# Side-chain preferences of a minibinder against a retroviral integrase

The binder covers a mostly helical surface on the integrase catalytic domain of the Mason-Pfizer monkey virus Gag-Pro-Pol polyprotein, where nonpolar side chains lie among polar and charged ones. All structures and binding effects described here are computed rather than measured.

Target sequence: RGLFPNMIWQMDVTHYSEFGNLKYIHVSIDTFSGFLLATLQTGETTKHVITHLLHCFSIIGLPKQIKTDNGPGYTSKNFQEFCSTLQIKHITGIPYNPQGQGIVERAHLSLKTTIEKIKKGEWYPRKGTPRNILNHALFILNFLNLDDQNKSAADRFWHNNPKKQFAMVK

Starting 68-residue binder: SKKKRKLTKKERDALNEEKTKALIKALKRFLRAVKKNGGNASEKDLERFSRTYEDFLIDDDDVKVPVN

Predicted structure:
């Protein structure tokens, strides 16, 4: 996978019909840290994909590589040109590559499971907007869930700066 | 009174394609200008890019056309 934050992202779109017109959840995951970003869109065209990416870039910067399946939003000439313009290498998944597709697929499941738990919690009213519910799930997944070393995905992303690594070597 | 309607799927797809091409073109222009100016963007370059960027972000569900 990625050897440092922002080396390789995986992206995909999943559907969550309970959000109505905003049922397209666009997801990006940093394959080094597991840090997850998601947006709600009204579709899965290249414009929607680029809208999602611009959101991601404003928060954590640009990746060196983006890996996707062959979905229509990712295979357009416009998407290829967008990536090339920003010097991002776009890689489509190999049909059999367990390291390439499993990460974002598990992220979809985790995201949807967390959304369902939030909606069914006795302390949270069902009137929450789709965006608020999504943001709540992302907060849990990125900051509150801990690994075996008691580190969150956010800890792994922000505390493994490539400049820190090179500075320590030099 | 003026009436407005939502775009059809075909109209939305065409608009999205046009806006996406415009954004990519504006991005290339901006990056080229910054490189030519030693890494600095002029105020005019920022304004030009920002107008295209804002137009790109408008949700196609919020776009309506006159009924005539």
């Amino acid at each position: 996978r990625g050897l440092f934050p922002n080396m390789i992202w995986q992206m995909d779109v999943t559907h969550y019909s309970e959000f109505g017109n905003l049922k397209y959840i666009h997801v990006s995951i940093d394959t080094f840290s597991g840090f997850l970003l998601a947006t709600l869109q009204t579709g899965e065209t290249t414009k929607h994909v680029i809208t999602h990416l611009l959101h991601c870039f404003s928060i954590i910067g640009l990746p060196k590589q983006i890996k996707t399946d062959n979905g229509p939003g990712y295979t357009s000439k416009n998407f290829q040109e967008f990536c090339s313009t920003l010097q991002i290498k776009h890689i489509t998944g190999i049909p059999y590559n367990p390291q390439g597709q499993g990460i974002v697929e598990r992220a979809h499941l985790s995201l949807k499971t967390t959304i369902e738990k939030i909606k069914k919690g006795e302390w949270y009213p069902r009137k929450g907007t789709p965006r608020n519910i999504l943001n709540h799930a992302l907060f849990i997944l990125n900051f509150l869930n801990l690994d075996d070393q008691n580190k969150s995905a956010a800890d792994r992303f922000w505390h493994n700066n490539p400049k820190k690594q090179f500075a320590m070597v030099k | 009174s003026k009436k407005k309607r939502k775009l059809t799927k075909k109209e939305r797809d065409a608009l999205n394609e046009e806006k996406t091409k415009a954004l990519i073109k504006a991005l290339k222009r901006f990056l080229r200008a910054v490189k030519k100016n030693g890494g600095n963007a002029s105020e005019k370059d920022l304004e030009r890019f920002s107008r295209t960027y804002e137009d790109f972000l408008i949700d196609d569900d919020d776009v309506k056309v006159p009924v005539n």

The binder's first helix lies against target Lys47, Asn78, Glu81, Phe82, Thr85 and Leu86. Its second helix meets target Lys47, Ile50, Thr51 and Leu54. Each round applies swaps to the binder, working from the best design so far.

1. The first round makes T20N+L27H in the first helix, where Thr20 rests on target Asn78 and Leu27 on target Phe82, Thr85 and Leu86. With both swaps in place, predicted binding falls sharply, and they are dropped. The binder can no longer be placed reliably. A polar histidine may suit this largely nonpolar patch poorly, although either swap could be responsible.

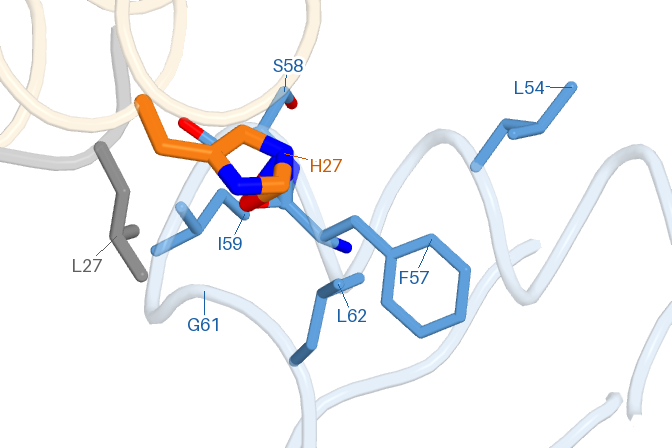
L27H is shown with target Leu54, Phe57 and Ile59, the old binder overlaid on the new pose (old side chain gray, new orange, target blue). Dashes in these pictures mark polar contacts in a single prediction; a bond that most other predictions lack is treated as absent in the text.

2. In K4L+K21I+D60P, Lys4 has no lasting target contact, Lys21 grazes target Asn78, and the loop residue Asp60 grazes target Thr42 and His48. Our model estimates that binding diminishes slightly, so the starting design stays. Pro60 brushes target Lys47, to which binder Asn16 gains a hydrogen bond. Binder Phe56 loses its packing against target Leu54, which may outweigh that gain.

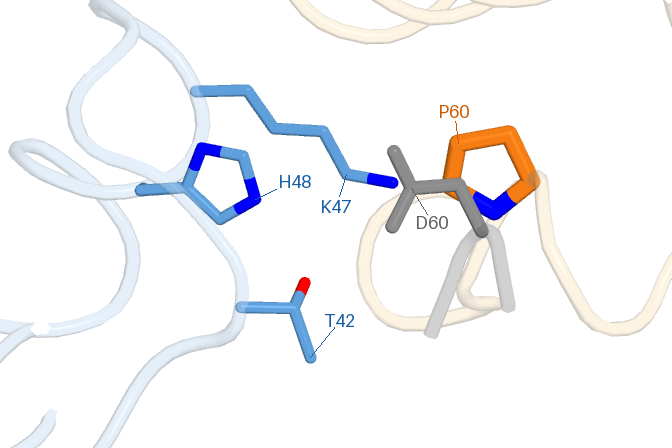
D60P is shown with target Thr42, Lys47 and His48.

3. K21I+D60P+D61A repeats two of those swaps and replaces Asp61, which skims target Thr42. This set, as modeled, appears to leave binding essentially unaffected and is not kept. The Asn16 hydrogen bond recurs and binder Leu31 meets target Thr85, but losses include the salt bridge from binder Lys28 to target Glu81. These changes may cancel.

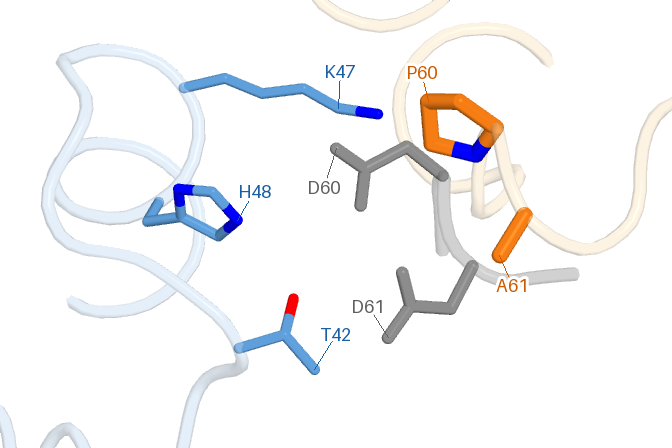
D60P+D61A appears beside target Thr42, Lys47 and His48.

4. K3G+L23F changes Lys3, which has no steady partner, and first-helix Leu23, which only just reaches target Ile50 and Leu54. With these in place, predicted binding stays about level, and neither is retained. The larger Phe23 packs against target Ile50, Leu54 and Phe82, and binder Asp60 and Asp61 gain hydrogen bonds. Binder Phe56 loses target Thr51, possibly offsetting the additions.

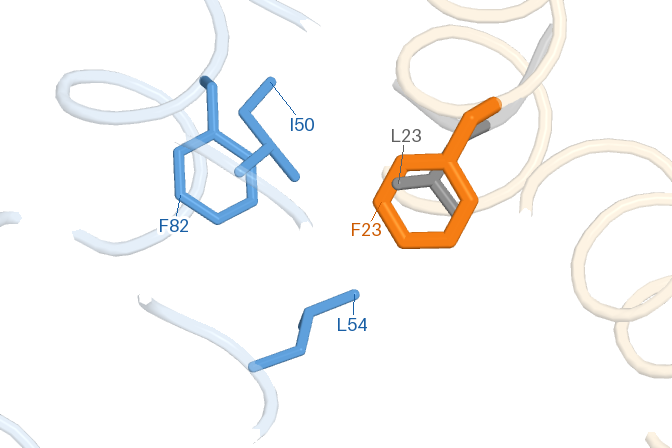
L23F is shown with target Ile50, Leu54 and Phe82.

5. K19D+D60P+D61A combines the two loop swaps with a charge reversal at Lys19, which lies against target Lys47. Our model estimates a slight boost in binding, making this the best design so far. Asp19 forms a salt bridge with that lysine, while Ala61 packs against target Thr42 and binder Asp59 hydrogen-bonds to it. Exchanging repulsion for attraction plausibly helps, though K19D is not tested alone.

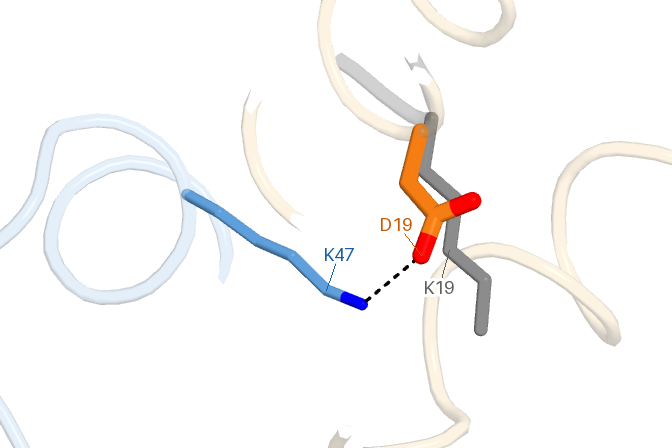
K19D appears beside target Lys47.

6. T20H+I24N replaces Thr20, on target Asn78, and Ile24, which nestles among target Asn78, Glu81 and Phe82. The modeled pair appears to impair binding and is discarded. His20 reaches target Thr46, Lys47 and Asn78, but Asn24 makes only glancing contacts, and binder Asn16 and Asp19 stop packing against target Lys47. Lost nonpolar packing and crowding by histidine are both plausible causes.

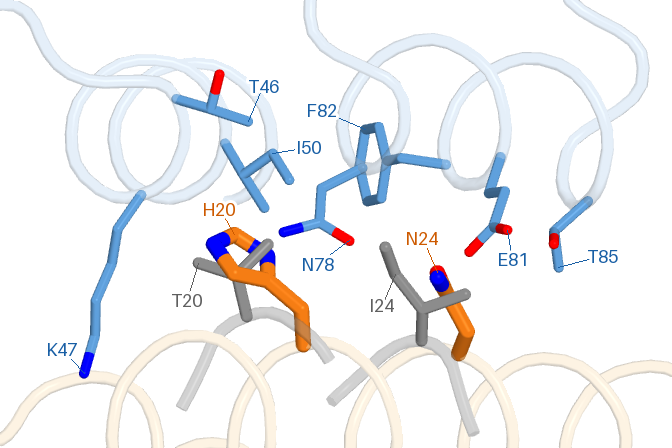
T20H+I24N is shown with target Thr46, Lys47, Asn78, Glu81 and Phe82.

7. D19E+I24N+L27N lengthens the acid paired with target Lys47 and replaces two aliphatic residues lying on target Phe82. With these swaps, predicted binding falls steeply, and the round 5 design stands. No dependable arrangement emerges. The asparagines are the likelier cause, since burying amides without hydrogen-bond partners is costly.

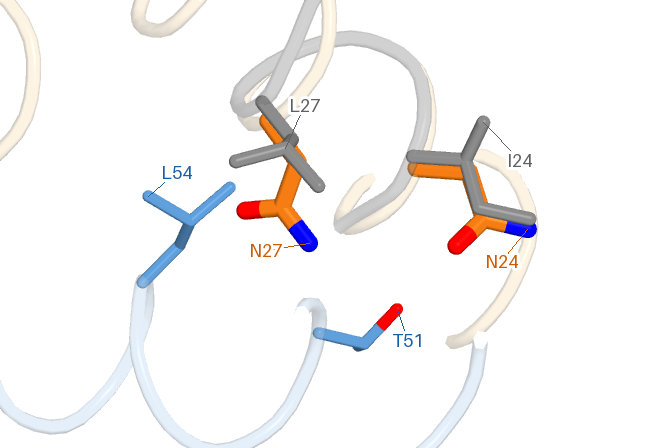
I24N+L27N is shown with target Thr51 and Leu54, the old binder overlaid on the new pose.

8. L15K+K36A+E43P alters three helical positions, none in steady contact with the target. Our model estimates that the set boosts binding, and all three swaps are carried forward. The contacts are unchanged and do not explain the result. Alanine favors helices and proline can suit a helix's beginning, so an effect on the binder's own fold is conceivable.

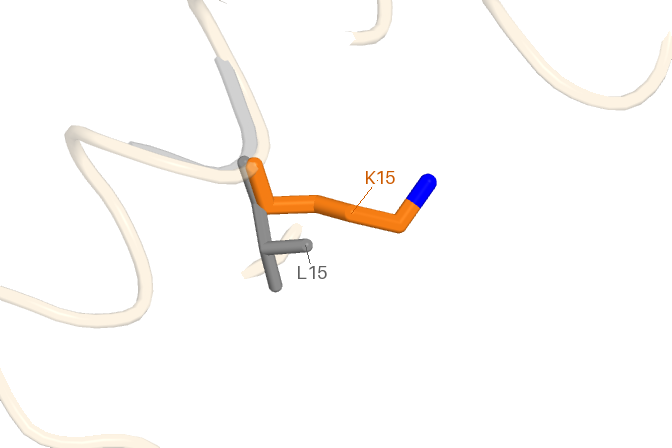
L15K is shown with no target residue near enough to draw.

9. G39D+N40Q+D59T changes the loops, where Gly39 and Asn40 graze target Lys170 and Asp59 hydrogen-bonds to target Thr42. As modeled, the combination appears to impair binding and is set aside. Gln40 hydrogen-bonds to the backbone of target Lys170, but Thr59 loses target Thr42, and binder Lys28 loses its salt bridge. The new contact may not repay these losses at the main site.

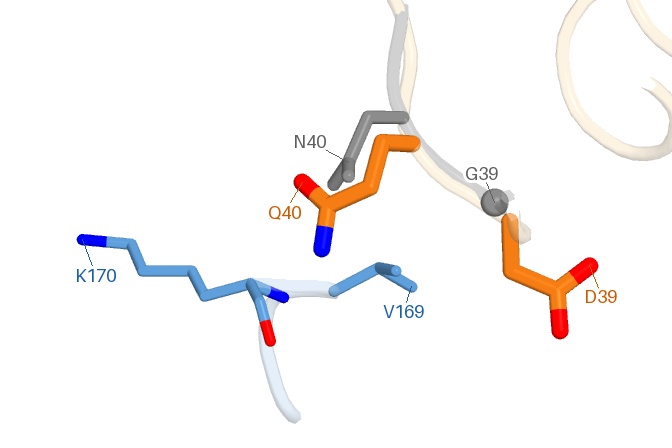
G39D+N40Q appears beside target Val169 and Lys170.

10. Y53I+D59E replaces second-helix Tyr53, which rests on target Leu54, and lengthens the acid bonded to target Thr42. With this pair in place, predicted binding falls, so the round 8 design remains. Glu59 keeps the hydrogen bond, whereas Ile53 scarcely reaches target Leu54. This suggests, without proving, that the aromatic ring's reach matters.

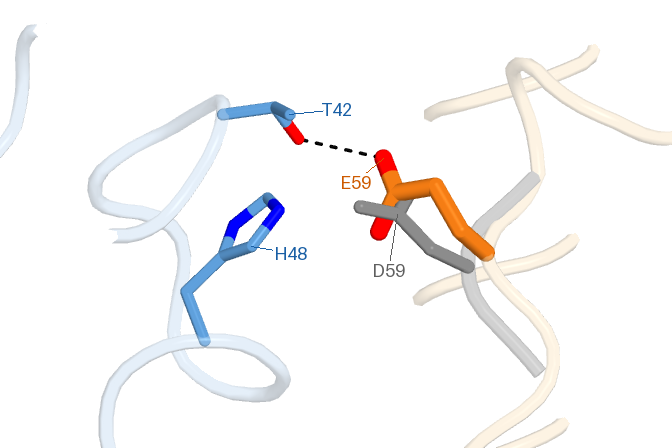
D59E is shown with target Thr42 and His48.

11. N16A+L23F shortens Asn16, which lies on target Lys47, and enlarges Leu23, which skims target Ile50, Leu54 and Phe82. Our model estimates slightly stronger binding, and this becomes the best design so far. Phe23 packs against all three nonpolar residues, Ala16 keeps its contact, and binder Pro60 settles onto target Lys47. Fuller packing may help, but L23F brings no net gain in round 4, so the accompanying swaps or intervening changes probably matter.

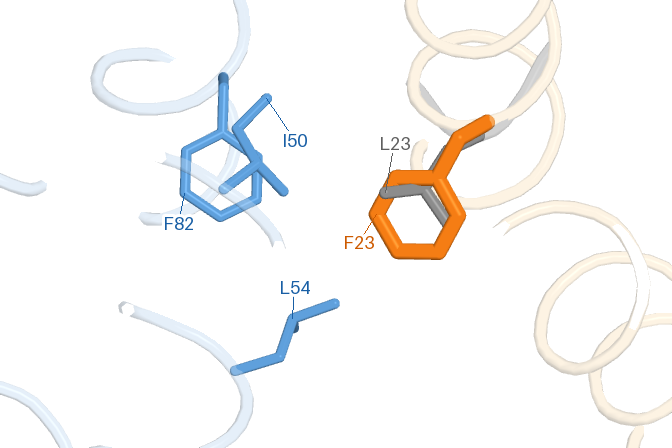
L23F appears among target Ile50, Leu54 and Phe82.

12. I24F+L27W+F56E enlarges two residues lying on target Phe82 and replaces Phe56, which covers target Lys47, Ile50 and Leu54. The modeled set appears to impair binding severely and is rejected. The binder's position becomes uncertain. The large rings may overfill the interface, or glutamate may be poorly tolerated against nonpolar side chains.

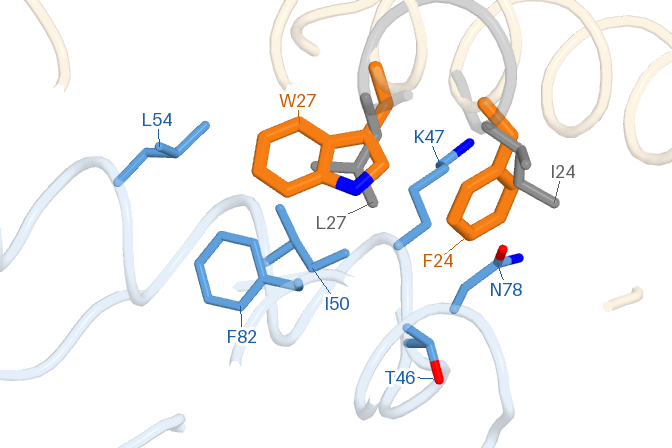
I24F+L27W is shown with target Ile50, Leu54, Asn78 and Phe82, the old binder overlaid on the new pose.

13. K2P+S42R+V67P changes three loop residues without lasting target contacts. With these in place, predicted binding stays roughly level, and they are not adopted. Binder Ala61 loses target Thr42, but the new residues remain unengaged, which probably explains the indifference.

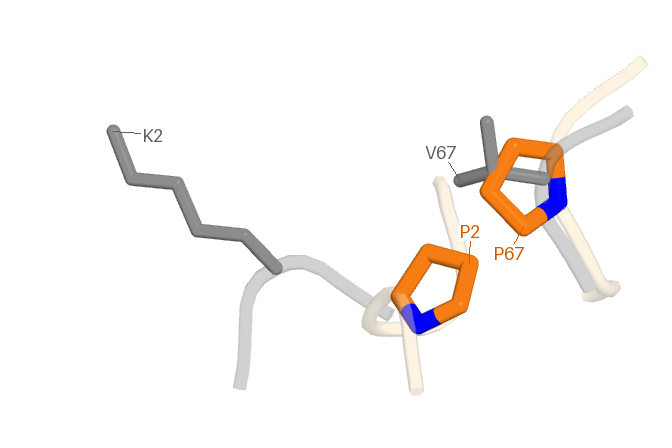
K2P+V67P is shown with the old binder overlaid on the new pose and no target residue nearby.

14. K4L+I24L+E47A changes two residues outside the interface, together with Ile24, which contacts target Asn78, Glu81 and Phe82. Our model estimates little change in binding, and the best design so far stays. Leu24 keeps the same partners, suggesting that an aliphatic side chain of equal size serves about as well.

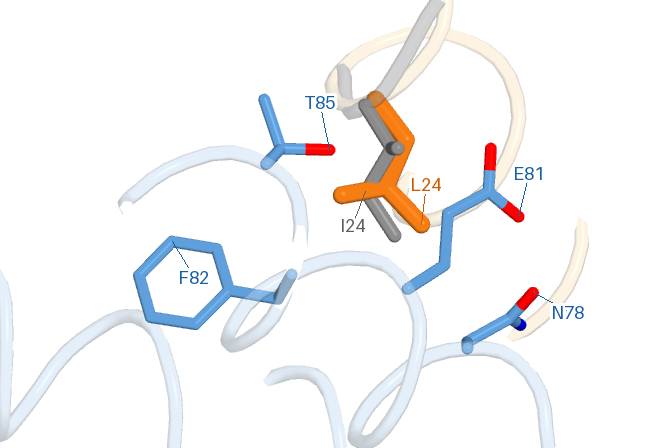
I24L appears among target Asn78, Glu81, Phe82 and Thr85.

15. I24D+P60Q puts an acid at that same helical position and replaces Pro60, which rests on target Lys47. As modeled, the pair appears to impair binding greatly and is dropped. No reliable placement is found. Asp24 would plausibly be repelled by target Glu81 and poorly solvated beside target Phe82, although P60Q may contribute.

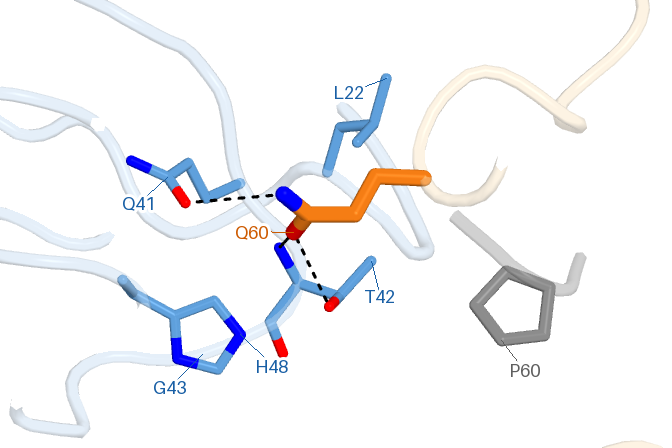
P60Q is shown with target Gln41, Thr42 and His48, the old binder overlaid on the new pose.

The best design overall comes from round 11 and carries L15K+N16A+K19D+L23F+K36A+E43P+D60P+D61A. It is predicted to bind far better than the start, with a confidently modeled interface.

Final sequence: SKKKRKLTKKERDAKAEEDTKAFIKALKRFLRAVKANGGNASPKDLERFSRTYEDFLIDPADVKVPVN

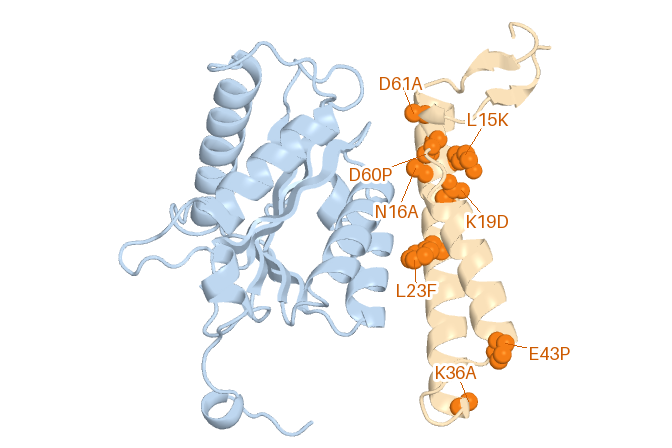
The final complex shows the target in pale blue, the binder in pale orange, and side chains that differ from the start as orange spheres.

The predictions favor a binder that covers target Ile50, Leu54, Phe82 and Leu86 with fitted hydrophobic side chains: isoleucine or leucine at binder position 24, leucine at 27, and aromatic rings at 53, 56 and, less certainly, 23. Around this core they favor polar partners, with binder Asp19 facing target Lys47, binder Lys28 facing target Glu81, and an acid at binder position 59 reaching target Thr42. Positions outside the interface also appear to matter. The predictions disfavor combinations that put polar, charged or much bulkier residues at 24 and 27, or remove the rings at 53 and 56. Because every round changes several residues, each single-position preference remains an inference.